# Shaping a minibinder against Culicoides CSON006044

This site on the Culicoides protein CSON006044 poses a mixed chemical problem. A short helix exposes greasy side chains beside positively charged lysines, while nearby loops offer both nonpolar surface and backbone groups that can form hydrogen bonds. A binder has to accommodate all of these at once.

Target sequence: MGELIVDKRSSGIPAPWKGRKYKRVYHENYEAYLKEIGMNPILRKLAAKVPTSVRLIKQQDEYIWRTESTLQSTEVIFKDKEEFLHQRPFLPPVKVNMYFEGFDNCRLIQKGLGDIPFLVVNEFTEKELVQTMTCNGVACKLFFRVV

Starting design: MSEVEKILEQEEKQAKFILENADEFLKYFDDLNDLVELFELAKDELEDLIKMLKNVDPDNEKQKKQIIKIIRIMKKILRKIARKIRKMAKKEKQ

The two are predicted to dock like this:
Amino acid sequence: MGELIVDKRSSGIPAPWKGRKYKRVYHENYEAYLKEIGMNPILRKLAAKVPTSVRLIKQQDEYIWRTESTLQSTEVIFKDKEEFLHQRPFLPPVKVNMYFEGFDNCRLIQKGLGDIPFLVVNEFTEKELVQTMTCNGVACKLFFRVV
Amino acid sequence: MSEVEKILEQEEKQAKFILENADEFLKYFDDLNDLVELFELAKDELEDLIKMLKNVDPDNEKQKKQIIKIIRIMKKILRKIARKIRKMAKKEKQ
């Protein structure tokens, strides 16, 4: 059987990210990835330097990906498996699909479906978030700890 | 909107954002080497914009004005970075 799809809200097993804030503590190859998605060189350097944290919040049948950063604070609102036009700070809008994998929704996948495709894999535990981002064969990893 | 116009609109938005928040952002650049690297990146971007201005269709006044505006913003960003570099260099001589 593929992943058992049960309404986990009613079954009582919370996703590992529920109620948690993840602060970035380390990254590998992040500026190279940002270059591939078209980010300005100054902004790439800033994005790598400033404190950044994330939360994932479920409200009814929607999810809110909240990013807090000295550079900019944003919220992305999405529904599992529904494509939407993602407005990005300082980059063109891009069609994306965001969806969960894993028994307890511990992986969140984001696929960029525009002219420059990209893949973001978010892997949550109760202690860490590891974000792997790939574009044009250039991959980076961001490492977050629960705070 | 043409591809060039989209790129320039994005470049202007980014440059304005950097300038408007420069003092806050520069707090995270405590190392002289990091500041010099940031300066060189901004200088390279300015040089690219100047090259672009030289190659723009002389009759395209809209693009010329937009590129010139971005150049002026980038010069202001460079001056802010340079000022912090000079301050940090003076502190190291003491």
């Amino acid at each position: 059987m593929g992943e058992l799809i049960v309404d986990k809200r009613s079954s009582g097993i919370p996703a590992p990210w529920k109620g948690r804030k993840y602060k970035r503590v380390y990254h590998e190859n992040y500026e190279a990835y940002l270059k591939e998605i078209g980010m300005n060189p100054i902004l790439r350097k800033l994005a790598a330097k400033v404190p950044t944290s994330v939360r994932l919040i479920k409200q009814q049948d929607e999810y809110i990906w909240r990013t807090e950063s000295t550079l900019q604070s944003t919220e992305v609102i999405f529904k599992d498996k529904e494509e939407f036009l993602h407005q990005r700070p300082f980059l063109p809008p891009v069609k994306v699909n965001m969806y969960f994998e894993g028994f307890d929704n511990c992986r969140l996948i984001q696929k960029g479906l525009g002219d420059i495709p990209f893949l973001v894999v978010n892997e949550f535990t109760e202690k860490e978030l590891v974000q792997t981002m790939t574009c044009n064969g250039v991959a980076c990893k961001l490492f977050f700890r629960v705070v | 909107m043409s591809e060039v116009e989209k790129i320039l609109e994005q470049e202007e938005k980014q440059a304005k954002f950097i300038l408007e928040n420069a003092d806050e952002f520069l707090k995270y650049f405590d190392d002289l080497n990091d500041l010099v690297e940031l300066f060189e990146l901004a200088k390279d971007e300015l040089e690219d914009l100047i090259k672009m201005l030289k190659n723009v269709d002389p009759d395209n006044e809209k693009q010329k004005k937009q590129i010139i505006k971005i150049i002026r913003i980038m010069k202001k960003i460079l001056r802010k970075i340079a000022r912090k570099i000079r301050k940090m260099a003076k502190k190291e001589k003491q």

The starting design is a 94-residue helical minibinder. Its first helix lies across target I42, L43, L46, L71 and F90, and its second brings acidic side chains to target K45 and K49. Every structure and outcome here is predicted, and none is measured. Each variant is made from the best design so far and compared with it. Substitutions always refer to the binder.

## E24P

E24P leaves predicted binding unchanged. The glutamate in helix 1 rests against target T70, whereas proline makes no lasting contact, which suggests that this interaction is dispensable. The binder keeps E24.

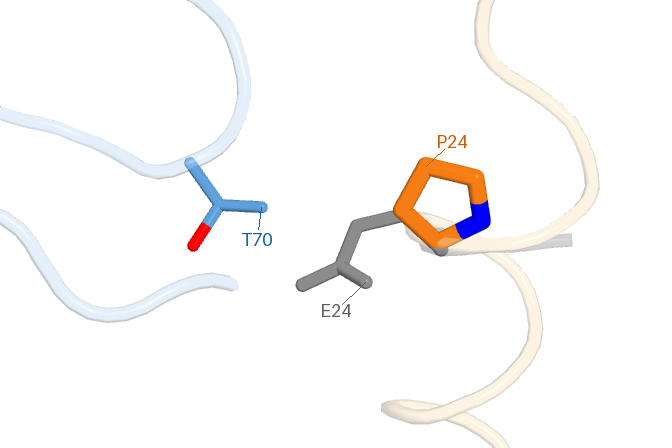
E24P near target T70, with the old side chain in gray, the new one in orange and the target in blue. These views use one predicted model apiece and draw its polar contacts as dashes; the description keeps to bonds found in a majority of the models.

## L78I

The calculation is indifferent to L78I. Neither leucine nor its isomer engages the target from this spot in helix 3, and L78 stays.

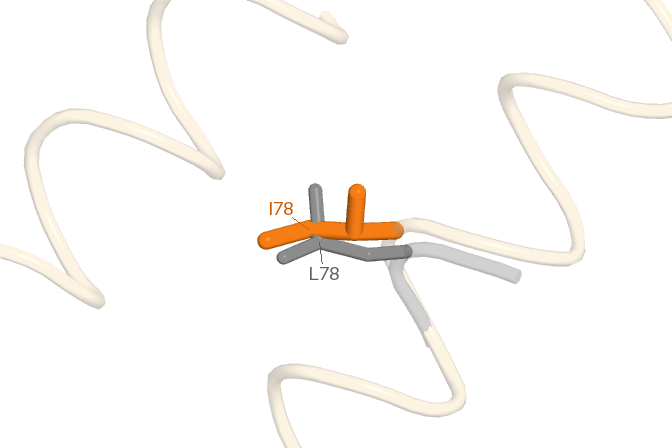
L78I, with no target residue close enough to be drawn.

## E37F

E37F is predicted to be tolerated, without a gain. In helix 2, glutamate forms a salt bridge with target K45. Phenylalanine gives that up but still lies against the lysine, whose long hydrocarbon stem may suit a ring. The substitution is not kept.

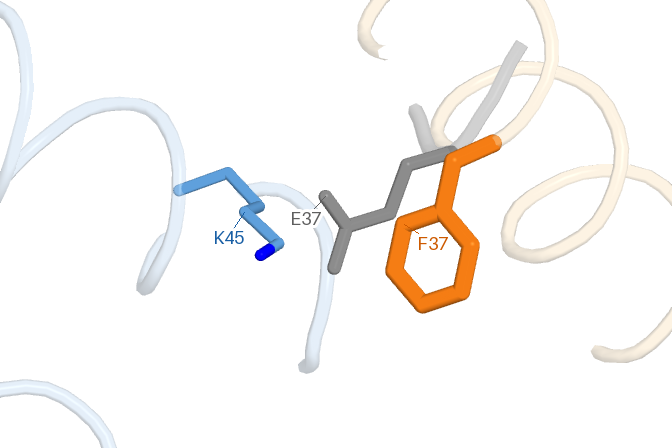
E37F beside target K45.

## F17E, D34S, E37Q and A42L

Together, F17E, D34S, E37Q and A42L are predicted to be severely damaging. No reliable bound arrangement emerges, so only the old contacts offer clues. The variant puts a charge where F17 meets target L71 and F90, removes the acids paired with target K49 and K45, and adds bulk opposite target I42. Any of these could contribute, and all are discarded.

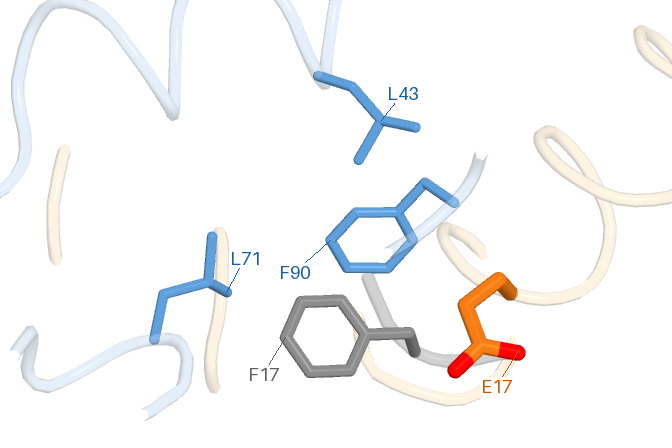
F17E with target L43, L71 and F90.

## F17L, E45F, L49Q and M74I

The combination of F17L, E45F, L49Q and M74I ranks about level with the starting design. Leucine at 17 preserves the nonpolar contact with target L71 and F90. Phenylalanine at 45 exchanges a hydrogen bond to target N40 for packing against target N40, P41 and I42. Position 74 loses touch with target I42, and position 49 stays out of contact. Gains and losses may cancel, and none of the substitutions is adopted.

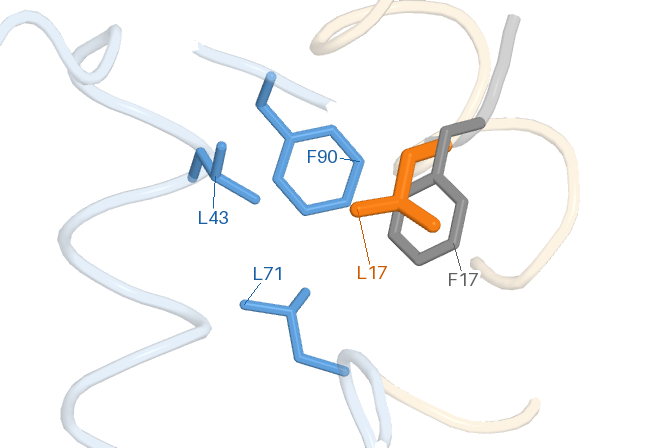
F17L with target L43, L71 and F90.

## E24K

Predicted binding is unchanged by E24K. Lysine keeps the contact with target T70 and adds a hydrogen bond to its backbone. Since charge reversal matters as little as proline did, this position appears permissive. E24 remains.

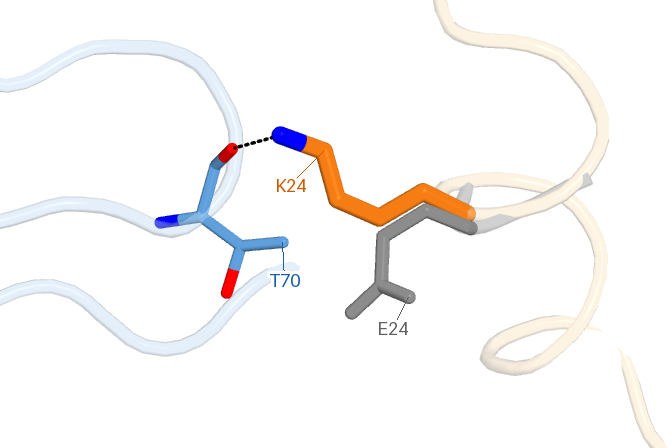
E24K beside target T70.

## D34Q

D34Q is computed to be neutral. The helix 2 aspartate forms a salt bridge with target K49, and glutamine replaces it with a hydrogen bond. An uncharged partner seems sufficient for this lysine, but with no advantage shown, D34 is retained.

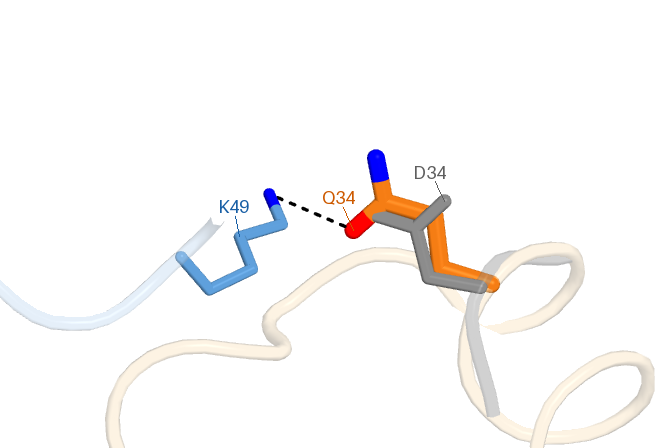
D34Q beside target K49.

## I18N

I18N ranks worse. Isoleucine in helix 1 nestles against target I42 and L43. Asparagine still reaches both and gains a hydrogen bond to target N40, but that probably fails to repay the cost of putting a polar amide against greasy surface. I18 stays.

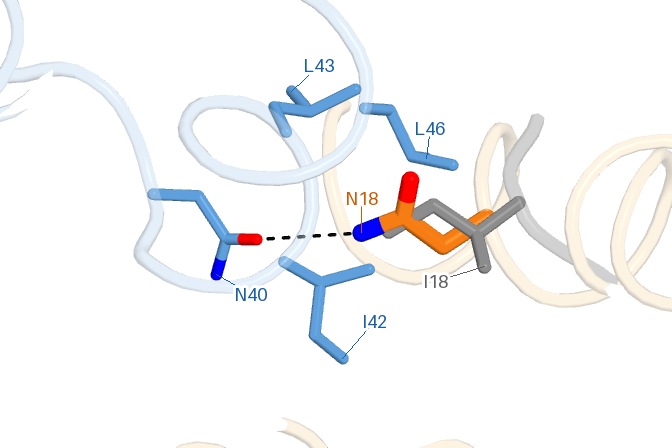
I18N among target N40, I42, L43 and L46.

## E11N

E11N is favored by the calculation. The helix 1 glutamate only grazes target N40, and asparagine has no persistent partner, so the contacts do not explain the gain. This variant becomes the best design so far.

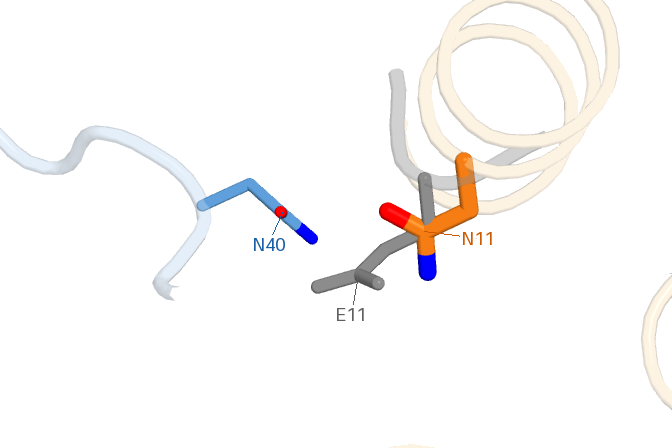
E11N near target N40.

## F17H

With F17H, predicted binding is improved. Histidine keeps phenylalanine's contacts with target L71 and F90 and adds a hydrogen bond to the L71 backbone. Binder I18 now also reaches target L46. A ring with polar nitrogens plausibly suits a loop that offers both nonpolar surface and an available backbone group. H17 is carried forward alongside N11.

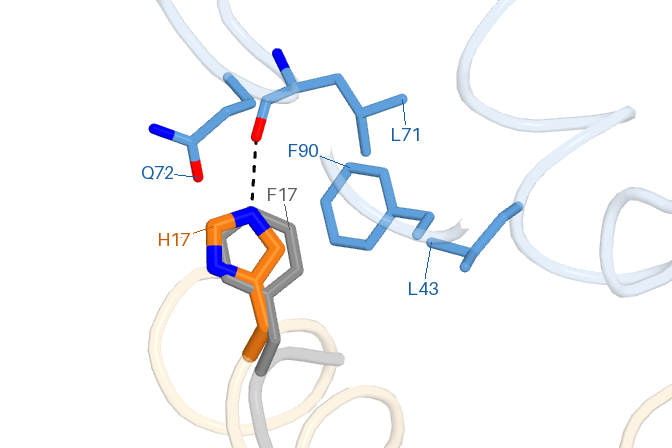
F17H with target L43, L71, Q72 and F90.

## I18W

I18W is computed to be unfavorable. Tryptophan touches target I42 and L43 and forms a hydrogen bond to the I42 backbone, but loses isoleucine's contact with target L46. The broad ring may fit this patch poorly. As with asparagine, an extra hydrogen bond is not enough, and I18 is kept.

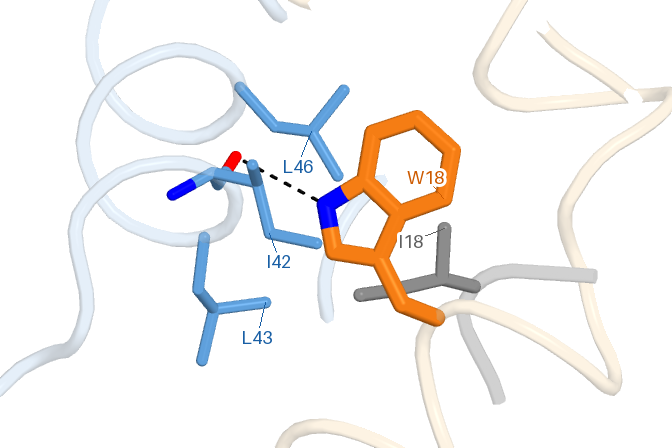
I18W against target I42, L43 and L46.

## F25L

F25L makes no appreciable difference to the ranking. From helix 1, leucine meets target L46, T70 and L71 just as phenylalanine does, suggesting that nonpolar contact here needs no aromatic ring. This variant is not adopted.

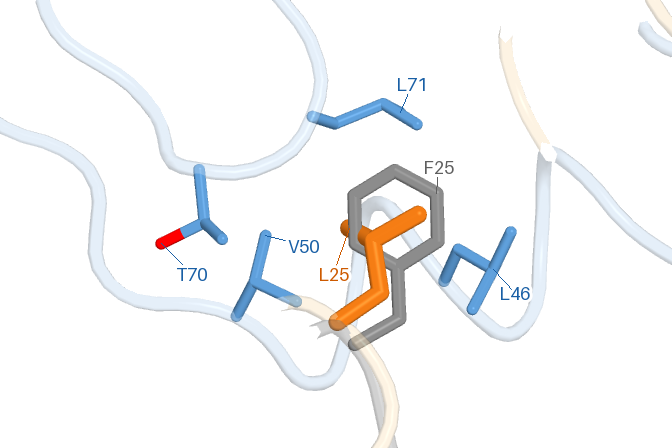
F25L among target L46, V50, T70 and L71.

## A15V, H17E, F25L and N33D

The calculation strongly disfavors A15V, H17E, F25L and N33D in combination. Glutamate at 17 still touches target F90 but loses both the packing and the hydrogen bond with target L71. Valine at 15 just brushes target N40, position 33 remains out of contact, and leucine at 25 keeps its partners.

Because F25L was neutral alone and glutamate at 17 appeared in an earlier steep decline, H17E is the leading suspect, though no variant isolates it. The set is dropped.

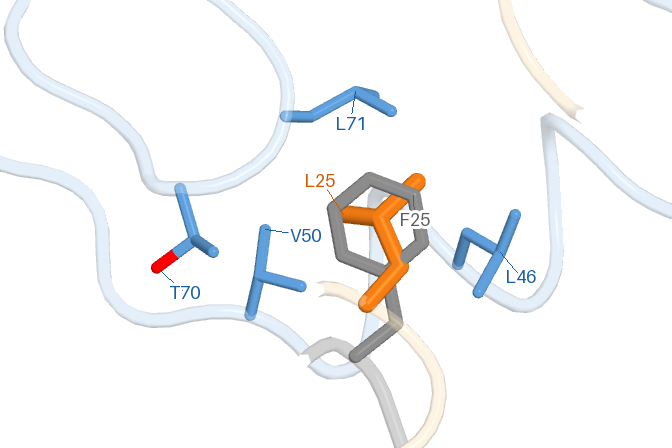
F25L, one of this variant's substitutions, with target L46, V50, T70 and L71.

## H17Y, F29V, E37N and L38D

A variant carrying H17Y, F29V, E37N and L38D ranks far worse. The prediction cannot settle on a trustworthy complex, leaving the new contacts unknown. The substitutions replace the histidine bonded to target L71, shrink the ring lying over target K45, L46 and K49, remove an acid paired with K45, and put a charge in place of the leucine beside K45. Blame cannot be apportioned, and none is kept.

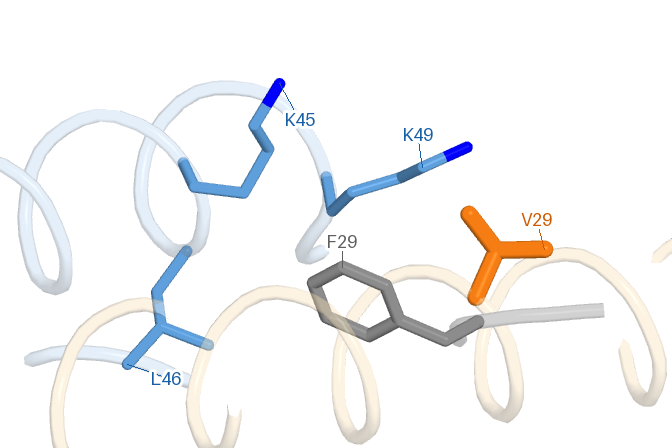
F29V, laid onto the earlier design's pose, with target K45, L46 and K49.

## F29T

Predicted binding is reduced by F29T. From the loop between helices 1 and 2, phenylalanine covers target K45, L46 and K49. Threonine only skims the last two, and binder I18 loses its contact with target L46. A small polar residue probably leaves too much of the leucine and the lysine stems uncovered, so F29 stays.

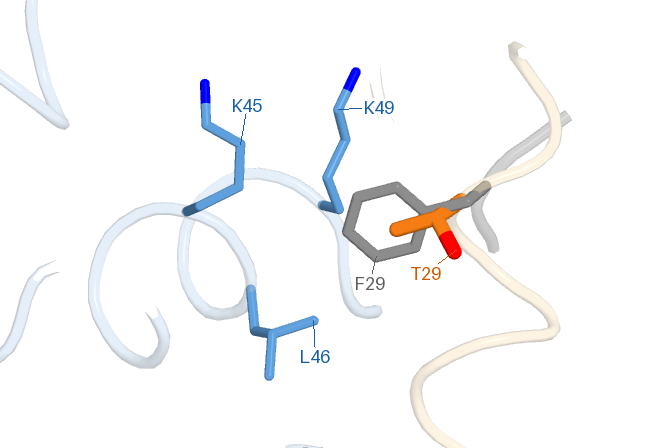
F29T opposite target K45, L46 and K49.

## Y28H

Y28H is predicted to be tolerated but brings no advantage. Both rings sit against target V50 and P51 from the end of helix 1, so either seems adequate for this surface. Y28 is retained.

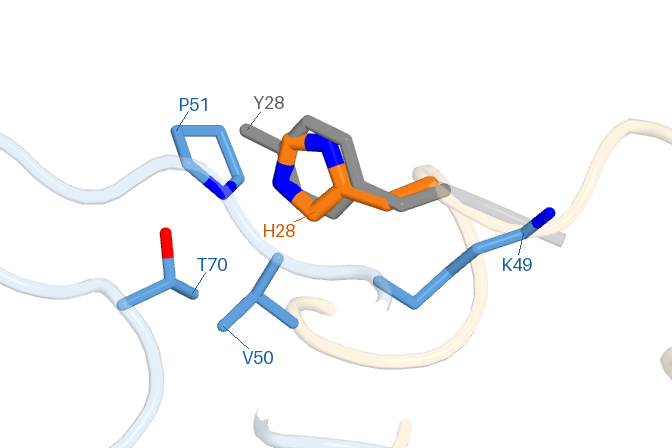
Y28H with target K49, V50, P51 and T70.

## K13M, F25L, E37D and L41T

As a group, K13M, F25L, E37D and L41T are predicted to be advantageous. Methionine at 13 lightly touches target P89, where lysine had no regular partner, and leucine at 25 preserves the existing contacts. In helix 2, aspartate at 37 keeps the salt bridge to target K45 and also lies against it, while threonine at 41 adds target I42 to its contacts with P41 and K45.

Elsewhere, binder M74 meets target I42, binder E45 trades its hydrogen bond to target N40 for contact with P41, and binder F29 leaves target K45. The shorter side chains may let helix 2 settle differently, but no single substitution can be credited. All four are carried forward.

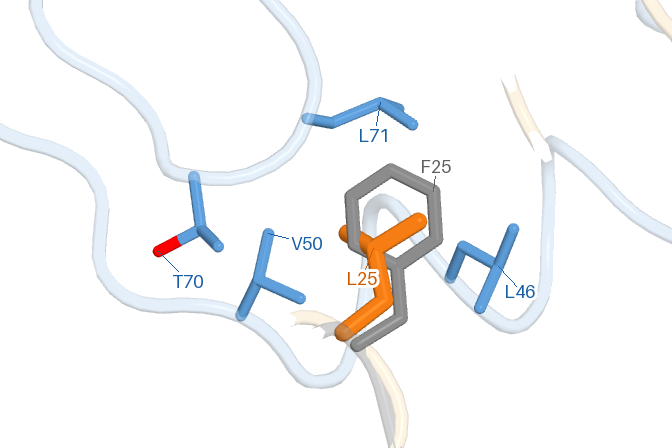
F25L, as part of this combination, with target L46, V50, T70 and L71.

## The resulting design

This last variant is the best overall. It carries E11N, K13M, F17H, F25L, E37D and L41T, ranks far better than the starting design, and has a confidently predicted interface.

Final design: MSEVEKILEQNEMQAKHILENADELLKYFDDLNDLVDLFETAKDELEDLIKMLKNVDPDNEKQKKQIIKIIRIMKKILRKIARKIRKMAKKEKQ

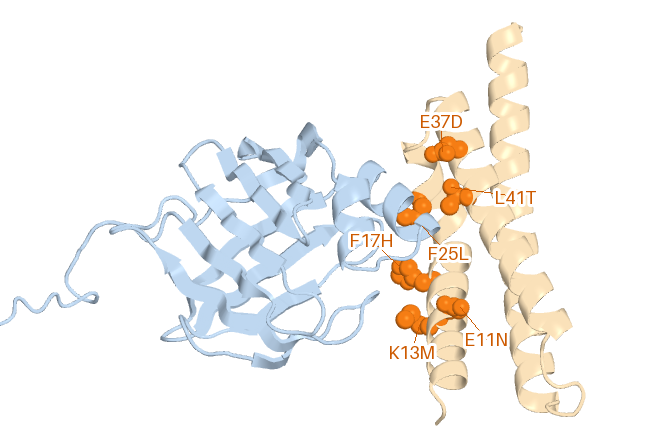
The whole final complex, with the target in pale blue, the binder in pale orange and the side chains that differ from the start as orange spheres.

## What this target wants from a binder

The predictions favor a nonpolar center. Isoleucine at binder position 18 fits target I42, L43 and L46, leucine or phenylalanine at 25 covers target L46, T70 and L71, and phenylalanine at 29 spans target L46 and K49. At 17, they favor histidine, which combines packing against target L71 and F90 with a backbone hydrogen bond.

The edges appear more forgiving. Acids at 34 and 37 pair with target K49 and K45, yet either can be replaced individually, by glutamine and phenylalanine respectively. Position 24 accepts very different residues, and 28 takes tyrosine or histidine. Asparagine is preferred to glutamate at 11 for reasons that remain unclear, while M13, D37 and T41 have support only as part of a group.

The calculations argue against a polar or oversized residue at 18, a small polar one at 29 and, less certainly, glutamate at 17. On this target, an added hydrogen bond is predicted to help where it accompanies well-fitting nonpolar contact, but not to make up for spoiling it.